Side-chain preferences of a nanobody against a DUF1330 protein

An arginine on a strand of the target, beside a phenylalanine and near an alanine-rich helical surface, gives this site its mixture of charged and nonpolar chemistry. The target is a DUF1330 domain-containing protein from Alphaproteobacteria, and the binder is a nanobody. Binding has not been measured: every structure and outcome here comes from a predictive model.

Target sequence: MPKGYWVAHIDVEDTERYKDYIAANAAPFAEYGARFLVRGGRKEVREGQMRSRTVVIEFKDFETAKACYDSVAYQDAKALRDPVSAGDMEIIEGYGG

Starting nanobody: QVQLVESGGGLVQPGGSLRLSCAASGFTVGDDIMTWVRQAPGKGPEWIAVISPNGIIFRTDSTKGRFTISRDNAKNTLYLQMTSLKPEDTALYYCAKQEGDNPLLAYRGPGTQVTVSS

This is the structural model for those sequences.
């Protein structure tokens, strides 16, 4: 079964307040089995433009990745994130082959 | 270098209380997200509570509010106050700090055993 992924590119505008979001997301990430593959690692933008921080999170499947995002616990965490960051985020299914 | 050493576990009767401590060195406890995790025999790890640098706390619903995370920045120590202990709380309890942007680099201690036996 293909995995589900969150792929996000984020500018963190207040790094100290962003930590409150990170603490808040622990519950939904644990419940839905989130596994970070990329968490703001070193990167080099070769083409186009990307926000400064990239996050890639793996879930059991696409439906689980969606369920985590739609959960009350994650939406509460997101409310802490929104005023202190700007980003683009998508949920995408992994390549099965 | 980062070290976390848990203490305060032991054998306790149902309904009892324990306070676990996590002594930190190599970093300042108040500067990082700090977490308590437990692992019961035959089960995967279960996070219990987390405290942000700003003091915002989140706790797992599974303990029904019986466990409270706190810290003492002057002593560089994290605590877990456990009350109304039940046999299902029997587990190895350890603290962890988030490190960098890679979850594989999370630092954790060796843990302290809590055994609740009737």
């Amino acid at each position: 079964m293909p995995k589900g992924y969150w792929v996000a590119h984020i500018d963190v505008e207040d790094t100290e307040r962003y930590k409150d979001y990170i603490a808040a997301n622990a519950a939904p990430f644990a419940e839905y089995g989130a596994r970070f593959l990329v968490r703001g690692g070193r990167k080099e933008v070769r083409e186009g433009q990307m926000r400064s921080r990239t996050v890639v999170i793996e879930f059991k499947d696409f439906e689980t990745a969606k369920a985590c995002y739609d959960s009350v616990a994650y939406q509460d965490a997101k409310a802490l994130r929104d005023p202190v960051s700007a980003g683009d985020m998508e949920i995408i299914e992994g390549y099965g082959g | 270098q980062v070290q976390l050493v848990e203490s305060g576990g032991g054998l306790v009767q149902p309904g009892g209380s324990l306070r676990l401590s996590c002594a930190a060195s190599g970093f300042t406890v108040g500067d990082d997200i700090m977490t308590w995790v437990r692992q019961a025999p035959g089960k995967g790890p279960e996070w219990i509570a987390v405290i942000s640098p700003n003091g915002i706390i989140f706790r797992t619903d599974s303990t029904k509010g019986r466990f409270t995370i706190s810290r003492d920045n002057a002593k560089n120590t994290l605590y877990l106050q456990m009350t109304s202990l039940k046999p299902e709380d029997t587990a190895l309890y350890y603290c962890a700090k988030q490190e960098g942007d890679n979850p594989l680099l999370a630092y954790r201690g060796p843990g302290t055993q809590v055994t609740v036996s009737s």

Numbering runs sequentially along each chain, without an antibody scheme. At the start, the binder's CDR1 loop meets target K19, I22 and A23, while CDR2 gathers around target D20 and extends to A23 and A24. Framework W47 covers target A26 and A27, and CDR3 reaches the target's strand residues F36, R39 and R53. Each design is made from the best so far, the incumbent, and compared with it. Edits carry forward only when a design becomes the incumbent.

(1) D101N, in CDR3, comes out behind in the prediction. The aspartate lies against target R39 and forms a salt bridge with R53. Asparagine has a similar shape but no charge, and the model cannot place this variant with confidence. In the starting loop, the charge may help hold CDR3 against the two arginines.

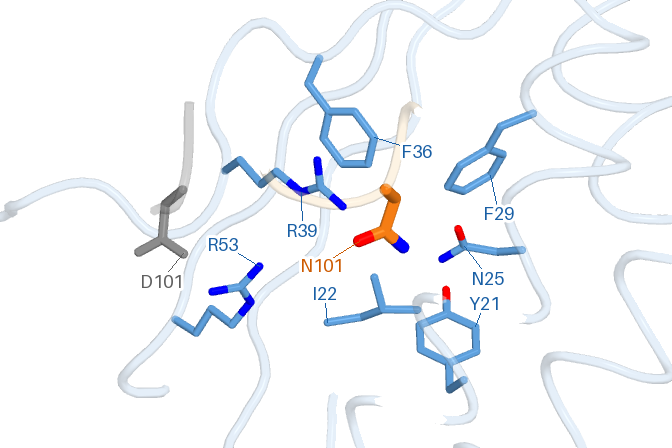
D101N laid onto the earlier pose, with the old side chain gray, the new one orange and target residues, including F36, R39 and R53, blue. Only one of the repeated predictions is pictured each time, with dashes for its possible hydrogen bonds; some don't hold up in repeat predictions, and the text doesn't count them.

(2) D31K, in CDR1, leaves the modelled interface about as good as before, and the incumbent stays. Both residues hydrogen-bond to target K19 through their backbone. Because that bond does not use the binder's side chain, it is plausible that even a charge reversal matters little.

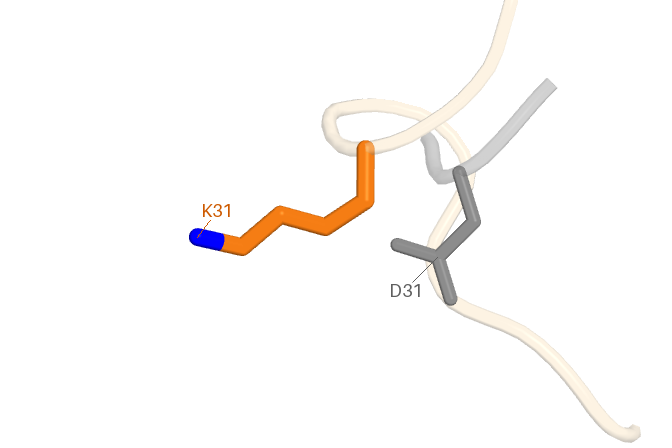
D31K, with no target residue near enough to be drawn.

(3) With S52Y, in CDR2, the nanobody is less likely to bind, by the model. Serine sits against target D20 and hydrogen-bonds to it, whereas the tyrosine variant has no reliable placement. Tyrosine also offers a hydroxyl, but at the end of a ring that is probably too large for this close approach.

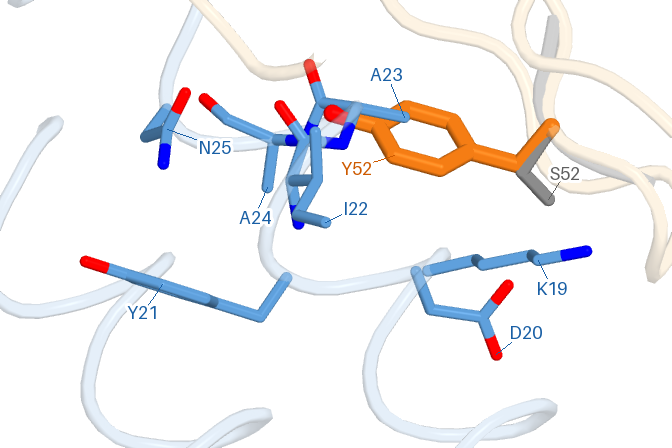
S52Y laid onto the earlier pose, beside target residues K19 through N25.

(4) The CDR2 pair P53A and N54Y is inferior by the score. In the incumbent, proline rests on target K19, while asparagine touches and hydrogen-bonds to target D20. The variant's binding geometry is uncertain. Losing either interaction could be responsible, and the paired edits cannot be judged separately.

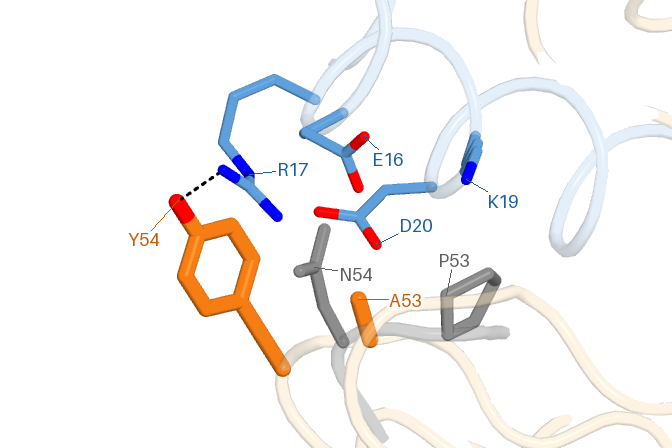
P53A and N54Y with target E16, R17, K19 and D20.

(5) When S52V and F58M are made together in CDR2, the modelled interface deteriorates. Valine lacks the hydroxyl that bonds to target D20, and methionine puts a flexible chain in place of the ring covering target A23 and A24. No dependable pose emerges, and either edit or both may be costly.

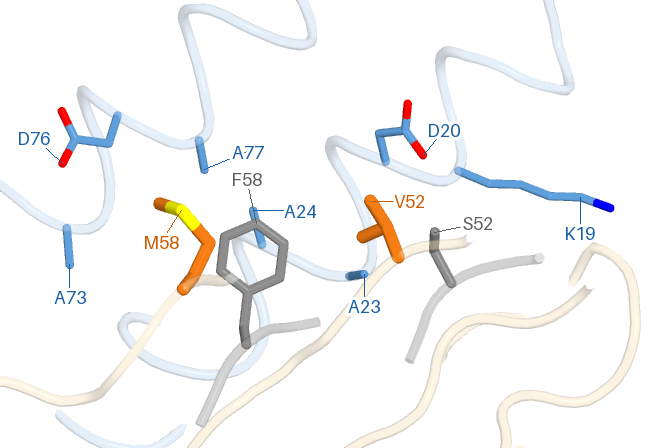
S52V and F58M with target residues including D20, A23 and A24.

(6) N54R, in CDR2, comes out ahead in the prediction and becomes the incumbent. A hydrogen bond to target D20 gives way to a salt bridge, and the longer side chain lies along target R17 as well as D20. These gains appear to outweigh the cost of bringing two arginines close together, though the contacts do not show how much is due to charge.

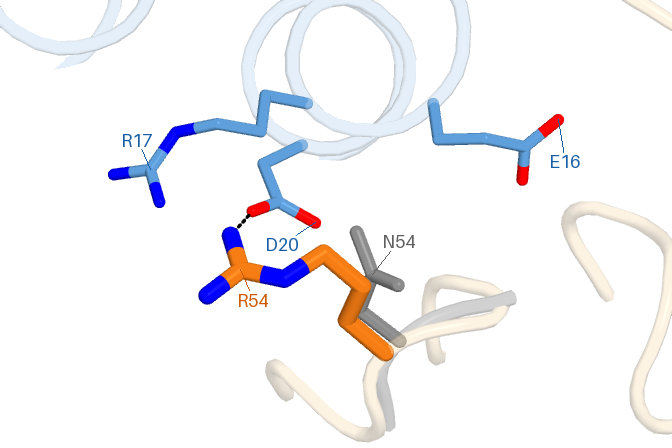
N54R with target E16, R17 and D20.

(7) P53W, in CDR2, falls far behind in the prediction. Proline contacts target K19, and with tryptophan the model no longer settles on a trustworthy complex. The compact proline ring probably both shapes the turn and fits a space that an indole would overfill.

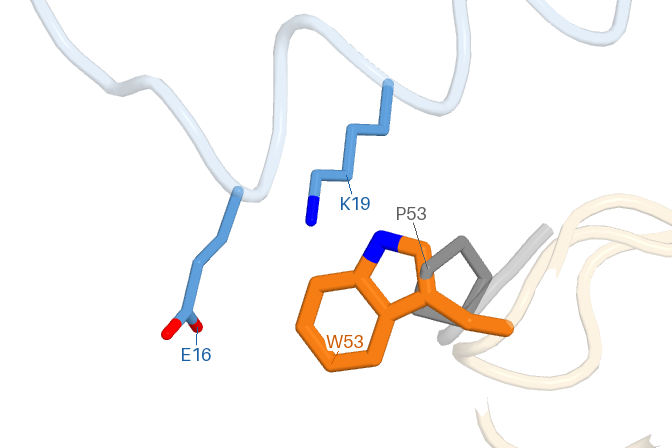
P53W with target E16 and K19.

(8) With G100I, in CDR3, the modelled interface improves, and the edit is kept. Glycine has no consistent target contact, but isoleucine nestles among target T15, Y18, K19 and I22, and its backbone hydrogen-bonds to target R39 and R53. Binder D101 also gains contact with target G40. Filling this largely nonpolar patch seems to seat the loop between helix and strands.

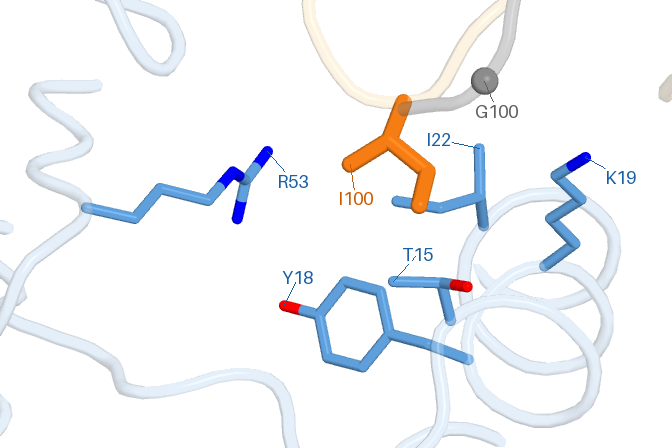
G100I, with the old binder laid onto the new pose, near target T15, Y18, K19, I22 and R53.

(9) Q98K, in CDR3, makes the nanobody far less likely to bind, by the model. Glutamine only grazes target I22 and R39, yet the lysine variant cannot be docked with confidence. A positive charge between a hydrophobic side chain and an arginine may suffer both poor solvation and repulsion.

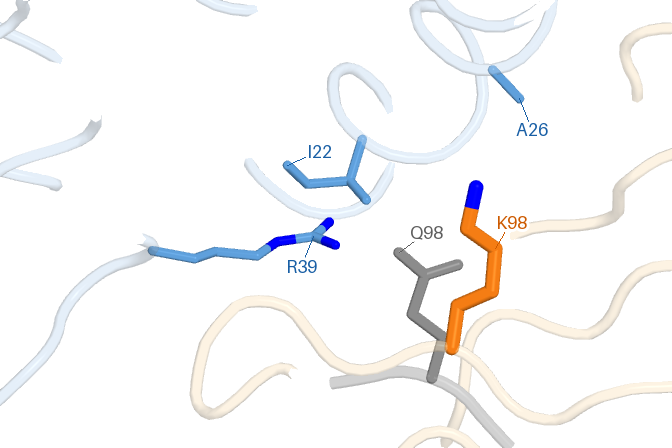
Q98K with target I22, A26 and R39.

(10) Q98F is inferior to the incumbent by the score. The ring makes fuller contact with target I22 and R39 than glutamine does, but binder D101 loses touch with target G40. The extra bulk may shift the rest of CDR3, so closer packing at one position need not benefit the whole loop.

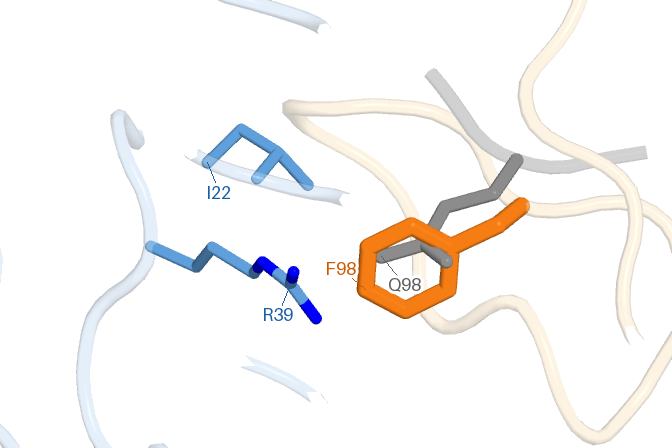
Q98F with target I22 and R39.

(11) N102G, in CDR3, comes out far ahead in the prediction and takes over as incumbent. Asparagine merely brushes target R39, whereas glycine hydrogen-bonds to it through the main chain, including a backbone-to-backbone bond. Binder L104 now reaches target F36 and R39, although binder I100 leaves target I22. Glycine's conformational freedom probably lets the loop lie closer to the strand.

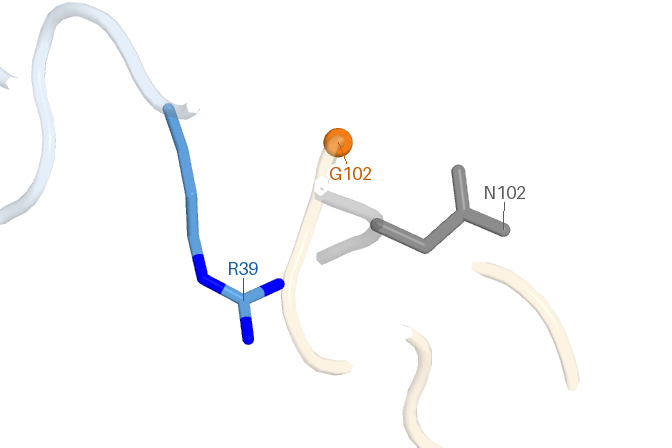
N102G with target R39.

(12) Combining D101G and P103V in CDR3 makes the modelled interface deteriorate sharply. Position 101 trades its salt bridge with target R53 and its contact with G40 for a backbone hydrogen bond to R39. Valine, like proline, hardly meets target R39, and binder I100 regains target I22. The lost contacts or a loop made too flexible could explain the result, but neither edit is isolated.

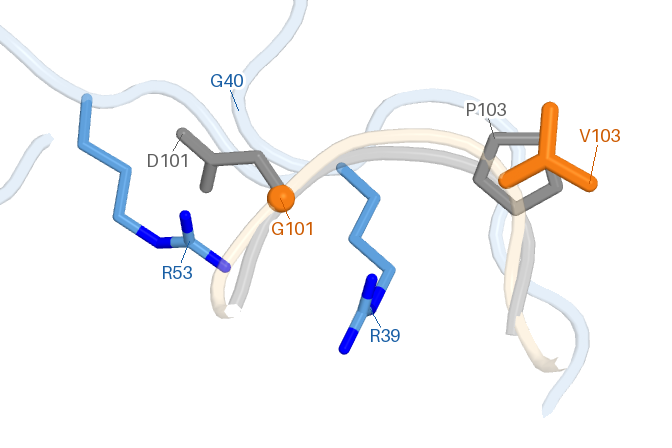
D101G and P103V with target R39, G40 and R53.

(13) The CDR3 edits E99D and D101N finish about level in the prediction and are not retained. Position 99 keeps its backbone bond to target R39, while asparagine stays against target G40 and hydrogen-bonds to R53. Binder D32 gains a salt bridge with target K19, and binder I100 touches target I22. The contrast with design 1 suggests that the remodelled loop depends less on the charge at 101, though E99D may also compensate.

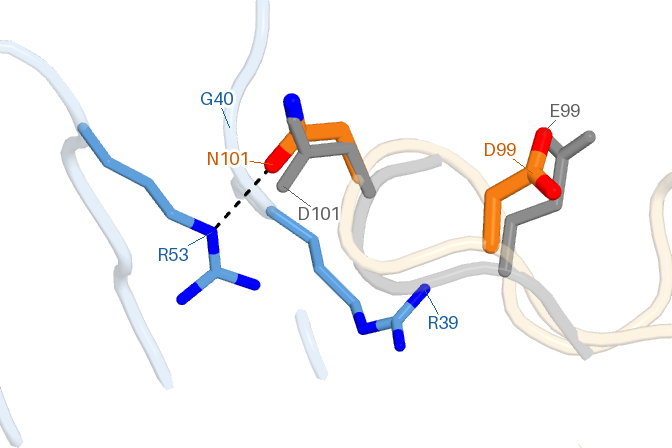
E99D and D101N with target R39, G40 and R53.

(14) By the model, I100Y leaves the nanobody less likely to bind. Tyrosine preserves this CDR3 position's backbone bonds and its contacts with target T15, Y18 and K19, and adds packing against I22 and R53. The contacts do not explain the decline, although a rigid ring with a polar tip may fit the patch less comfortably.

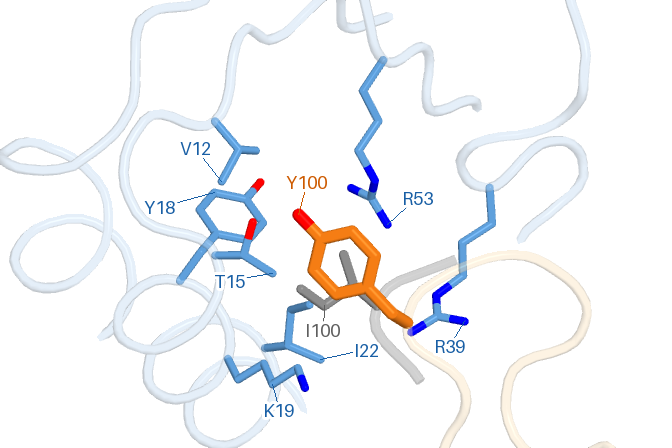
I100Y with target residues including T15, Y18, K19, I22 and R53.

(15) D101Q is roughly equal by the score, so the incumbent stands. Glutamine still touches target G40 but forms no salt bridge with R53. Binder I100 gains contact with target I22 and loses its backbone bond to R39. This single edit indicates that the present CDR3 can do without a negative charge at 101.

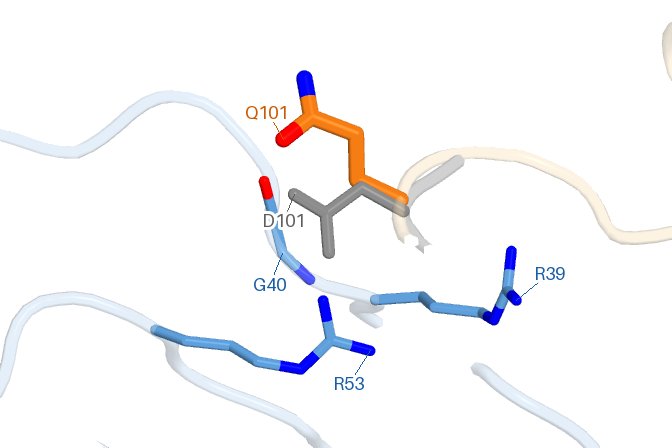
D101Q with target R39, G40 and R53.

(16) R54S, in CDR2, makes little difference to the prediction and is not carried forward. Serine replaces the salt bridge to target D20 with a hydrogen bond, giving up both the packing and the like-charge proximity at target R17. Binder D32 pairs with target K19, and binder I33 gains target A23. These changes may cancel out, so arginine is not the only workable partner for target D20.

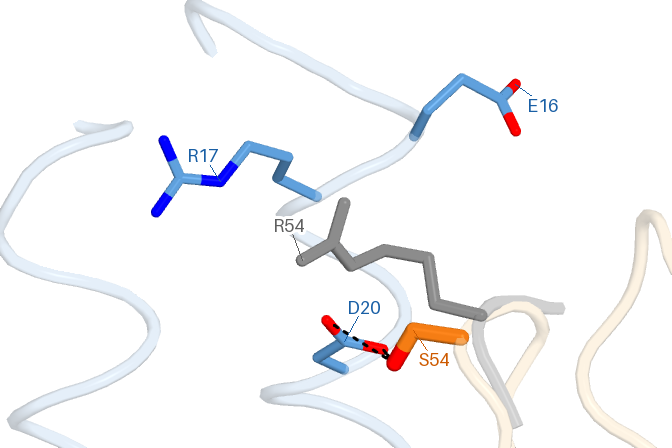
R54S with target E16, R17 and D20.

(17) I33E, in CDR1, is far inferior by the score. Isoleucine lies against target K19 and I22. Glutamate keeps I22, leaves K19, and touches target A23 while hydrogen-bonding to its backbone. Binder R54 also loses its packing against target D20. Holding a long, charged side chain against the nonpolar I22 may cost more than the new bond returns.

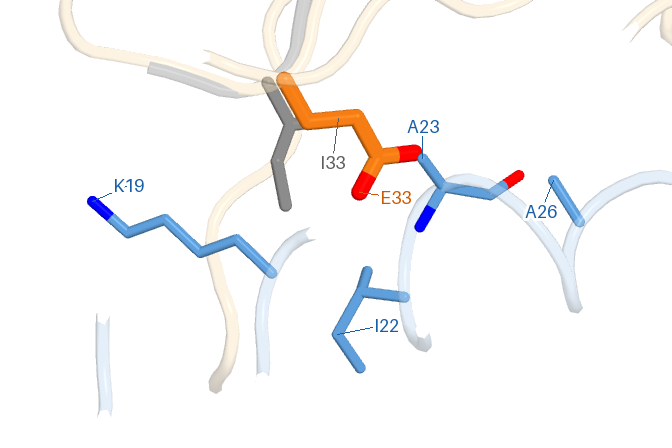
I33E with target K19, I22, A23 and A26.

(18) With I100M, in CDR3, the modelled interface holds about steady, and the incumbent remains. Methionine keeps the backbone bonds and helix contacts of isoleucine while also packing against target V12, I22 and R53. A flexible hydrophobic chain apparently serves about as well as a branched one, with no clear reward for its longer reach.

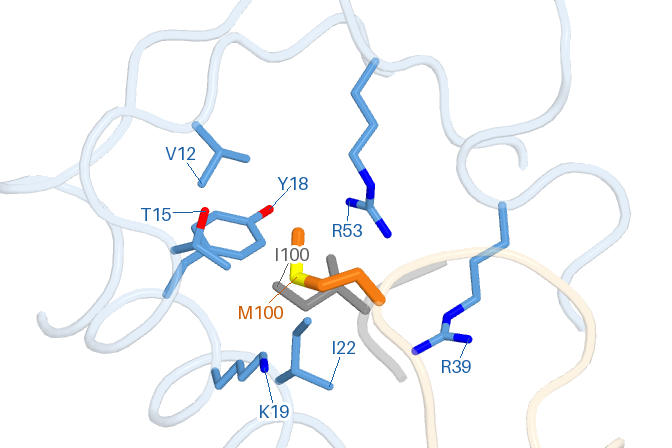
I100M with target residues including V12, T15, Y18, K19, I22 and R53.

(19) I33D in CDR1, together with I56L in CDR2, comes out ahead in the prediction and becomes the incumbent. Aspartate keeps contact with target K19, leaves I22, and touches A23 with a hydrogen bond to its backbone. Leucine rests on target D20 as isoleucine does, while binder R54 loses its packing there but keeps the salt bridge. Aspartate may suit the site better than glutamate because it stays by the lysine and off I22, but the gain cannot be assigned to either edit alone.

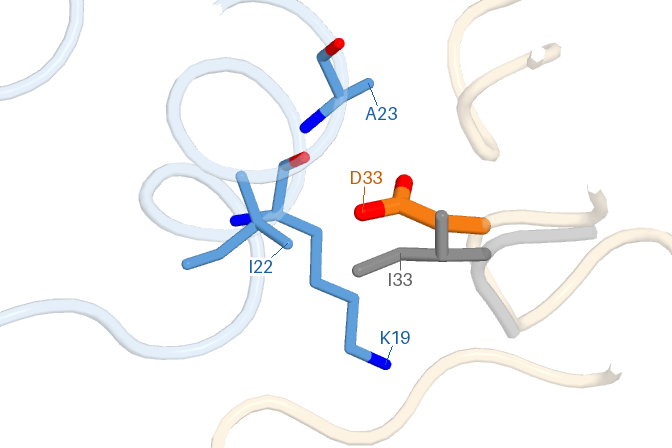
I33D with target K19, I22 and A23.

Design 19 is the best overall. It carries I33D, N54R, I56L, G100I and N102G, has a confidently modelled interface, and stands far ahead of the start in the prediction.

Final nanobody: QVQLVESGGGLVQPGGSLRLSCAASGFTVGDDDMTWVRQAPGKGPEWIAVISPRGLIFRTDSTKGRFTISRDNAKNTLYLQMTSLKPEDTALYYCAKQEIDGPLLAYRGPGTQVTVSS

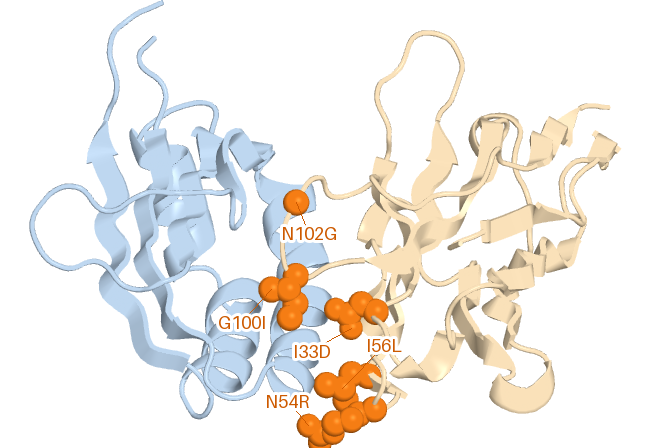
The whole final complex, with the target pale blue, the binder pale orange and the side chains that differ from the start shown as orange spheres.

Against this target, the predictions favor a CDR3 that offers a hydrophobic side chain to the helix and its backbone to the strand arginines. Isoleucine or methionine at binder position 100 covers target T15, Y18 and K19. Glycine at 102 joins positions 99 and 100 in backbone bonding to target R39, with binder L104 against target F36 and R39. In that loop, position 101 accepts aspartate or a neutral amide beside target G40.

Along the helix, the model prefers serine at binder position 52, proline at 53, and a partner for target D20 at 54, where arginine and serine perform similarly. Aspartate at 33 and leucine at 56 are favored as a pair, and position 31 tolerates either charge. Binder W47, V50 and F58 cover the target's alanines, although none is tested alone.

The predictions disfavor aromatic replacements at binder positions 52, 53, 98 and 100, lysine at 98 and glutamate at 33. They also argue against the combinations P53A with N54Y, S52V with F58M, and D101G with P103V. Overall, they appear to reward side chains sized to their sites and a close backbone approach to target R39 more than added contact alone.